Mutating a minibinder against adenosine deaminase

The starting design is a 93-residue minibinder that lays its first and third helices against an adenosine deaminase from Bacillota. Every structure and every change in binding described here comes from computation, not experiment.

Target sequence: MKANFIEALENHDVERVKRISKGDLHNHAPRGGNVSFIEKWAGVQIPRLNRKFSDLGDMQSWYVENIRCHCQGTDGYEVRIRAAFEQAKDDGVTKLVLSFGLGEETLYDNLPNFIKIISDIHKETAPEIEFIPELSLDRGTKVDSILNLCDEYFNMSFYQSIDICGNEFAQPIANFKPLYRLAKSYGLKLRAHAGEFGDADSVKEAVEELELDEVQHGIAAAKCKGTTSINNTKRALARFRRPR

Starting binder: SPEELQEKFEEYLDEIVDLLEKAQENSSSDNLDRLKKAAEIFLTSFEEVKDKPVSPELKEVLFEFFELLSIASIQFGFDFKEDLKSAKPFLNS

This is the structural model for those sequences.
Amino acid sequence: MKANFIEALENHDVERVKRISKGDLHNHAPRGGNVSFIEKWAGVQIPRLNRKFSDLGDMQSWYVENIRCHCQGTDGYEVRIRAAFEQAKDDGVTKLVLSFGLGEETLYDNLPNFIKIISDIHKETAPEIEFIPELSLDRGTKVDSILNLCDEYFNMSFYQSIDICGNEFAQPIANFKPLYRLAKSYGLKLRAHAGEFGDADSVKEAVEELELDEVQHGIAAAKCKGTTSINNTKRALARFRRPR
Amino acid sequence: SPEELQEKFEEYLDEIVDLLEKAQENSSSDNLDRLKKAAEIFLTSFEEVKDKPVSPELKEVLFEFFELLSIASIQFGFDFKEDLKSAKPFLNS
């Protein structure tokens, strides 16, 4: 799916992009949205892509410069989530997995507030689509510092899936074992990115140590979705510092 | 001057972004300490300006910092709860 999506963007094939998402769609929640919906909400025209992205950092830069710049603050975050559901509707999706990075809930102070906002958006925009919220963690996360928080979070029965993204060399994946054991005890689907730069033994280790249900292989998705806000901030800083 | 103040906070944020990237690539105690200290410097400087009118451009820089600080504090177990709480009226205004 992700390779087909990137290929379609590279070839400027809008109709193919619409068709790729038939059935199940997996998006990082603030980034997968319908551009026309955002244009209408923001009252702006957003340039349509007229070139190929040279890499996924280029695609992320385009997103920051053309989409996120119009969608700042909590209102902007919400509109991006609405746009993701609108895109899923346009694509004929019946099941939508949205990944939310650990910490994004702090935009609304706590997880209960976040759940209410996201659930209301789902109900208002696309109640017919089966929505699967996913908690995503950066590979560099200090796991012992978030175990109690995640226990509280999983007990709220909002997240149905867990994933790890980011630099697969930041720490051994086995360090996530206590967290994945906890997630399994709550019935979450166990996913992780592995094998992007590691070998077959690294994929085997991830599957065995974390008891994964699924391994994510999309290098672009791990770097581009970035459970980190670093890439978004670096690109925003470049825009702040550009001569006018 | 407002321009000097904005450049100062942009430089702080740029350093914090670099240190955050390094900590996410390798979460050694040295990298975490450097990130934490850079965040503390930003916070000290923020206390000097939180009661003054700020340009929209500087407000955006401050918003980005607090968003990063919130995420990093969870990721790495930093205790900046009170600093984040005190910044919310500014961020929501």

On binder helix 1, L13, V17, L20, E21 and Q24 line the target helix bearing I230, T233, K234 and L237, and Q24 also reaches target D138. On helix 3, E64 and E67 form salt bridges with target R68, S70 hydrogen-bonds to target T106, and I74 rests against target L102 and L149. Binder Q75 pairs backbones with target K142, and K88 on helix 4 forms a salt bridge with target D109. Mutations are always in the binder, and each mutant is compared with the baseline, the best design so far.

The first mutant, S70->L on helix 3, comes out behind in the prediction. Serine's hydroxyl bonds to target T106, whereas with leucine the complex cannot be modelled reliably. Leucine is bulkier and its side chain cannot hydrogen-bond, so the site probably prefers something small and polar. S70 stays.

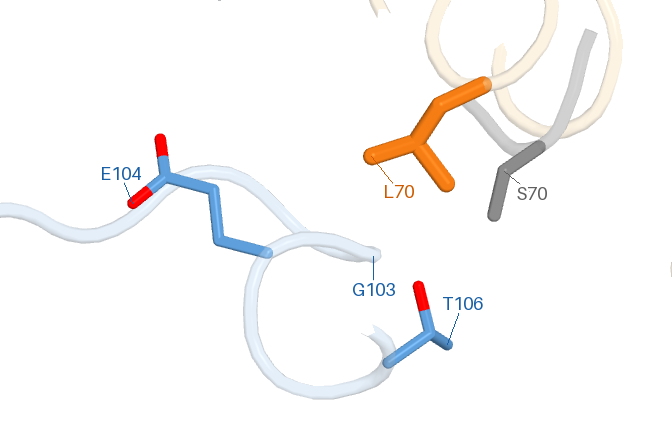
S70->L beside target G103, E104 and T106, with the old side chain in gray, the new one in orange and target residues in blue. Each close-up shows one of several predicted models, with close polar atoms joined by dashes; the discussion ignores those that don't recur across predictions.

E25->D, at the end of helix 1, comes out ahead in the prediction. Glutamate only grazes the target loop containing N167, F169 and A170, but aspartate hydrogen-bonds to N167. The charge is the same and the chain one carbon shorter, which suggests that reach is what matters. Elsewhere, binder E10 gains a salt bridge to target R241. D25 enters the baseline.

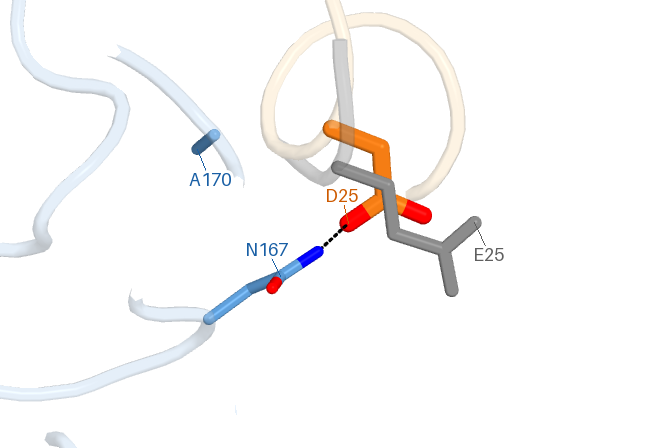
E25->D with target N167 and A170.

With V17->M, midway along helix 1, the prediction is about level. Valine lies against target T233 and K234, while the longer methionine meets L237 instead. Helix 3 gains some packing, but binder E10 loses its salt bridge and L13 leaves target T233. Gains and losses seem to cancel, and V17 is retained.

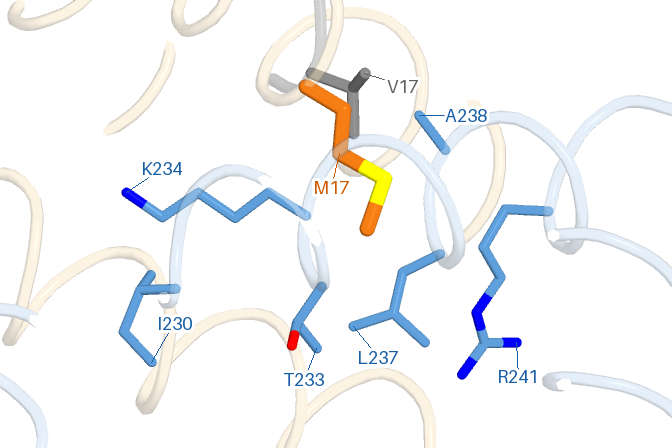
V17->M with target T233, K234 and L237.

Combining F63->K and I74->V on helix 3 with F78->L in the following loop also leaves the prediction roughly unchanged. Lysine gives up phenylalanine's contact with target Q72 and G73. Valine, a carbon smaller than isoleucine, keeps target L102 and G103 but no longer reaches T106 or L149. Neither residue at 78 engages the target consistently. New salt bridges from binder D14 and D18 to target R241 and K234 may offset the lost packing. None of these mutations is kept.

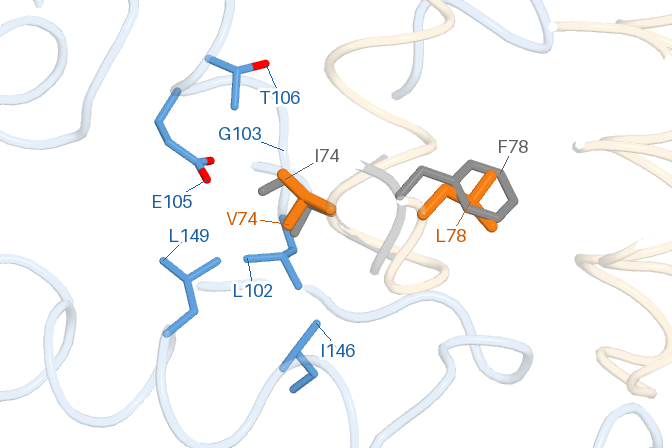
I74->V and F78->L, with target L102, G103, T106 and L149.

The pair E11->Q and D25->E, both on helix 1, falls behind in the prediction and yields no dependable complex. In the baseline, E11 just brushes target R241 and D25 bonds to target N167. Restoring the longer glutamate at 25 undoes the earlier improvement, and removing a negative charge near an arginine may cost something too. Their shares cannot be separated, and the baseline stands.

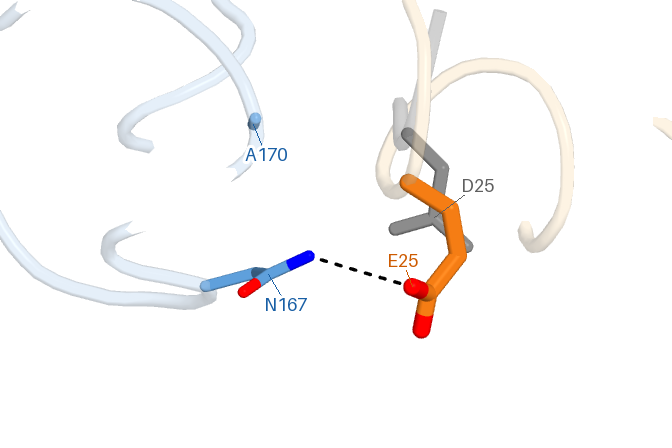
D25->E with target N167 and A170.

Q75->N on helix 3 moves ahead in the prediction. Glutamine hydrogen-bonds to target D138 and lies against D138 and T141. Asparagine lets go of D138 and bonds instead to T141 and the backbone of target L102, keeping the backbone pairing with K142. The binder shifts, bringing its I71 against target G103. The same amide on a shorter stalk appears to fit these loops better, and N75 is carried forward.

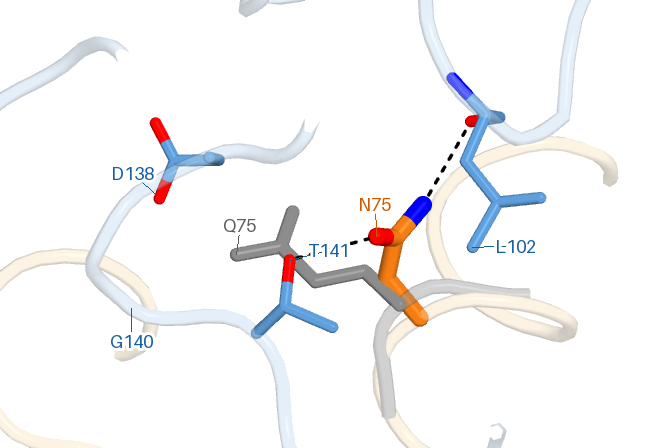
Q75->N among target L102, D138, G140 and T141.

Q6->E together with Q24->K, both on helix 1, also comes out ahead in the prediction. Position 6 has no lasting hold on the target before or after. At 24, glutamine simply rests against target D138, while lysine keeps that contact and adds a salt bridge. Pairing opposite charges is a plausible source of the gain, though the binder also moves and neither mutation is tested alone. Both join the baseline.

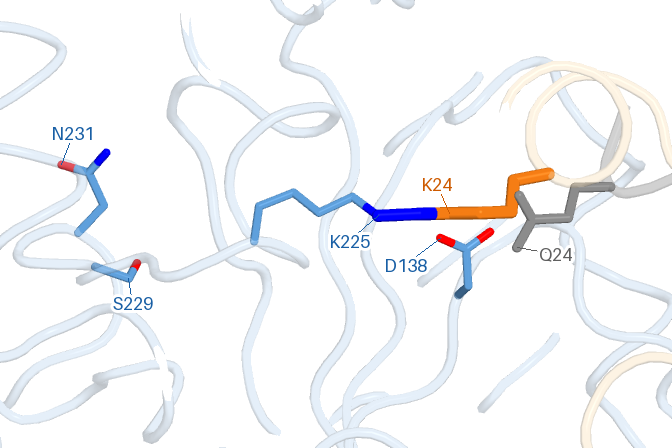
Q24->K with target D138, K225, S229 and N231.

The prediction puts the next mutant, N26->S with E67->N, behind the baseline. Position 26, in the loop after helix 1, only skims target A170 either way. On helix 3, glutamate lies against target L107, which the shorter asparagine hardly reaches. As the binder shifts, its K24 loses packing against target D138 and its K88 loses the salt bridge to target D109. New contacts from binder E6 and E10 around target F240 and R241 apparently fail to compensate. Both mutations are dropped.

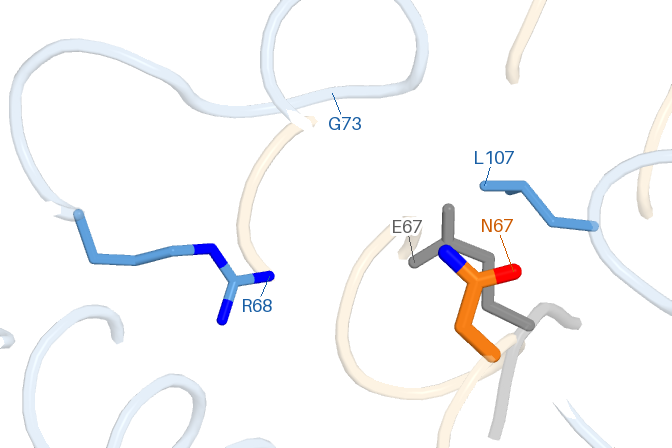
E67->N with target R68, G73 and L107.

D14->E on helix 1 makes no real difference to the prediction. Aspartate has no persistent partner, while the longer glutamate reaches target R241 for a salt bridge in a shifted pose. Exposed charge pairs often contribute little, because water already solvates both partners well, and that may apply here. D14 remains.

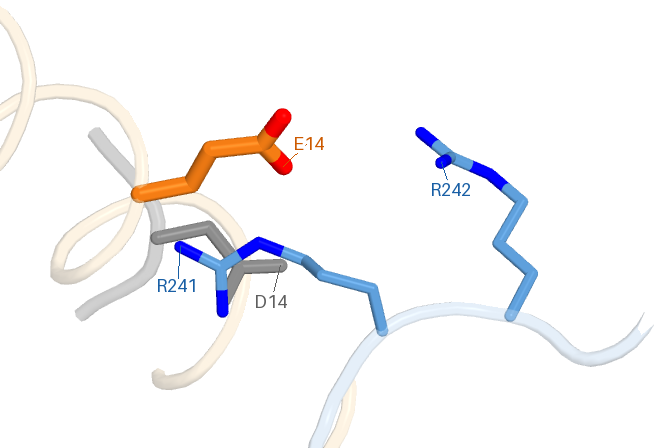
D14->E with target R241 and R242.

For E11->D, on the same helix, the predicted result is again a tie. The binder moves, but neither acid makes a sustained contact with the target, so shortening the side chain has little to act on. The baseline keeps E11.

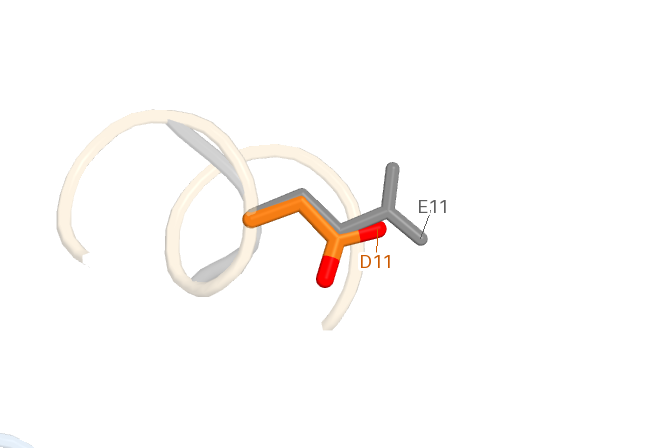
E11->D, with the old binder laid onto the new pose and no target residue near enough to draw.

The mutant carrying K24->Q, D25->T and L32->F pulls ahead in the prediction. Glutamine returns to 24, replacing the salt bridge to target D138 with a hydrogen bond. Threonine at 25 trades the hydrogen bond to target N167 for packing against it. On helix 2, phenylalanine reaches target K142, which leucine does not hold; an aromatic ring can lie well along lysine's hydrocarbon stem. In the shifted pose, binder S27 also settles against target G140 and Q171 and pairs backbones with A170. This broader grip on the target's loops may explain the gain, but no single mutation can claim it. All are carried forward.

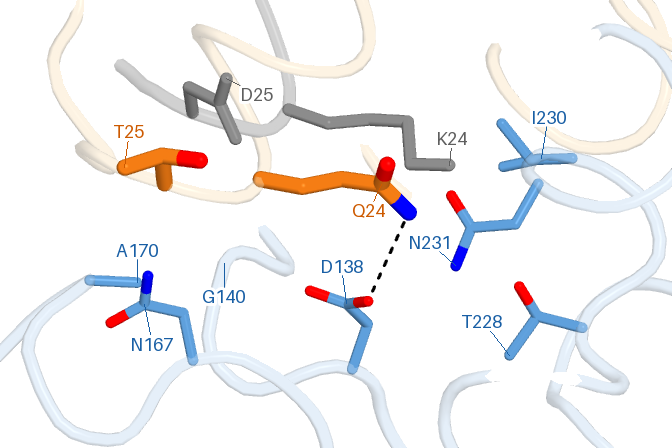
K24->Q and D25->T with target D138, G140, N167 and A170.

E21->W on helix 1, with E64->V and F76->Q on helix 3, lands far behind in the prediction. No trustworthy complex emerges, so only the old contacts offer clues. E21 has no stable target partner, E64 lies against target T233 and L237, and F76 lightly touches the target around G140 to S145. A bulky tryptophan, a lost acid or a lost aromatic ring could each be responsible. The baseline is unchanged.

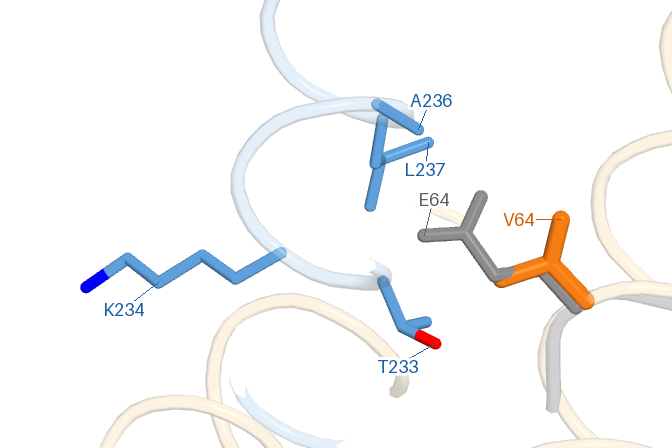
E64->V, laid onto the earlier design's pose, with target T233, K234, A236 and L237.

On its own, E64->M comes out far behind in the prediction. Methionine keeps the contact with target T233 but exchanges L237 for A236. The binder shifts, so that its E10 and L13 gain packing on that target helix while its I71 leaves target G103. These contacts do not fully explain so large a drop. Since valine also appears in a poor mutant, glutamate's charge or polarity may matter despite its partly hydrophobic surroundings. E64 stays.

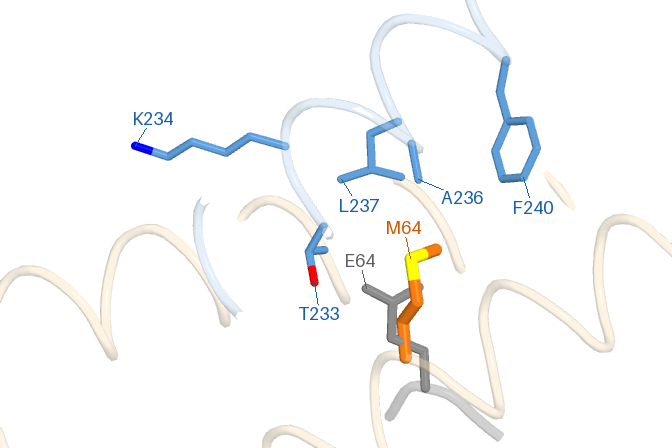
E64->M with target T233, A236, L237 and F240.

S27->P combined with E64->M likewise trails far behind in the prediction. Loop residue S27 hydrogen-bonds to the backbone of target G140 and pairs backbones with target A170. Proline has neither a hydroxyl nor a backbone NH, and it merely rests against A170. M64 again sits on target T233 and A236. Because E64->M is so costly alone, the proline's own effect is uncertain. Neither is adopted.

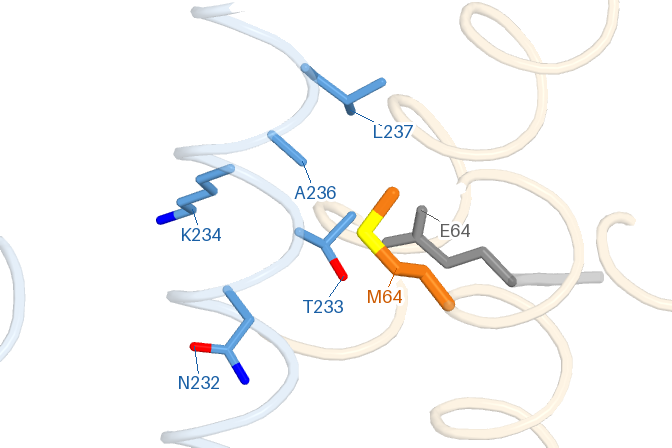
E64->M in the mutant with S27->P, beside target T233, A236 and L237.

Making Q24->S, S27->P and E64->M together leaves the design far behind in the prediction as well. Serine at 24 appears too short to keep glutamine's hydrogen bond to target D138 and only grazes it. P27 and M64 make the same contacts as before. The methionine could account for the drop by itself, so the cost of serine is unresolved. The baseline holds.

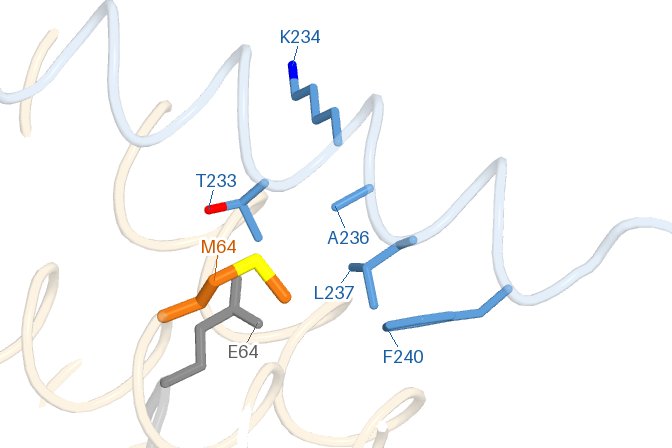
E64->M in the mutant with Q24->S and S27->P, beside target T233, A236, L237 and F240.

D14->E, made in the present baseline, comes out about even in the prediction. Aspartate faintly touches target R241, and this time glutamate forms no lasting contact. With or without a salt bridge, the longer acid brings no predicted benefit, and it is not kept.

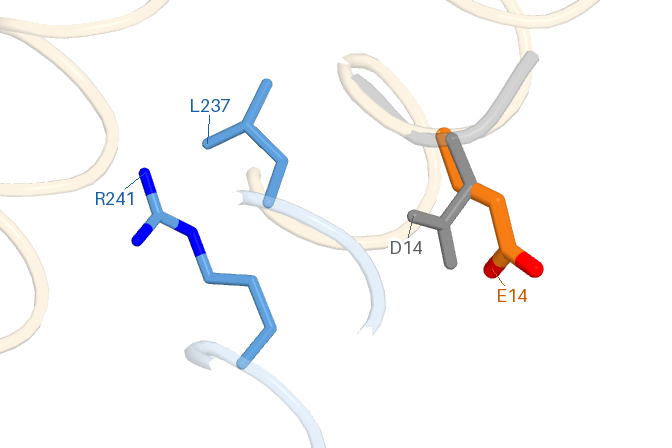
D14->E with target L237 and R241.

The best design overall carries Q6->E, E25->T, L32->F and Q75->N, with glutamine back at 24. It comes out far ahead of the start in the prediction, and its interface is modelled with confidence, now including a salt bridge from binder E6 to target R242.

Final binder: SPEELEEKFEEYLDEIVDLLEKAQTNSSSDNFDRLKKAAEIFLTSFEEVKDKPVSPELKEVLFEFFELLSIASINFGFDFKEDLKSAKPFLNS

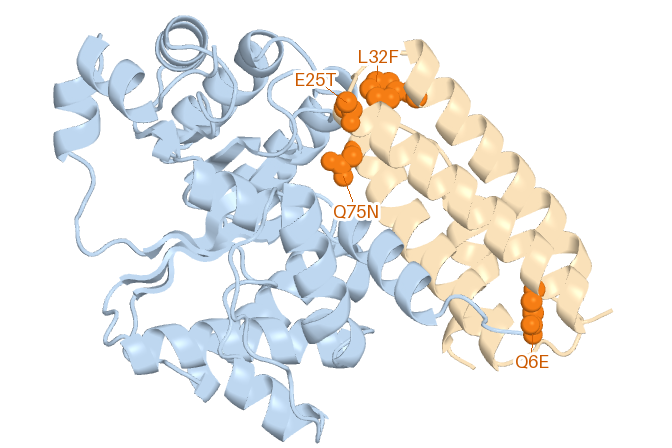
The final complex, with the target in pale blue, the binder in pale orange and side chains that differ from the start as orange spheres.

The predictions favor a binder that fits compact polar side chains against this target's loops. Asparagine at 75 suits target L102 and T141, and a short residue at 25, aspartate or threonine, suits target N167. Position 24 does well with glutamine or lysine, long enough to bond to target D138. Serine at 27 engages target G140 and A170, and phenylalanine at 32 covers target K142, though neither is tested alone.

Along helix 3, the clearest predicted preferences are glutamate at 64, against target T233 and L237, and serine at 70, bonded to target T106. Hydrophobic I71 and I74 supply packing around target L102, G103 and L149, while binder E67 meets target L107 and K88 pairs with target D109. The predictions argue against hydrophobic replacements at 64 and leucine at 70, and more tentatively against shortening 67 or placing proline at 27. Changing acid length at 11 or 14, or enlarging V17 to methionine, offers little expected gain.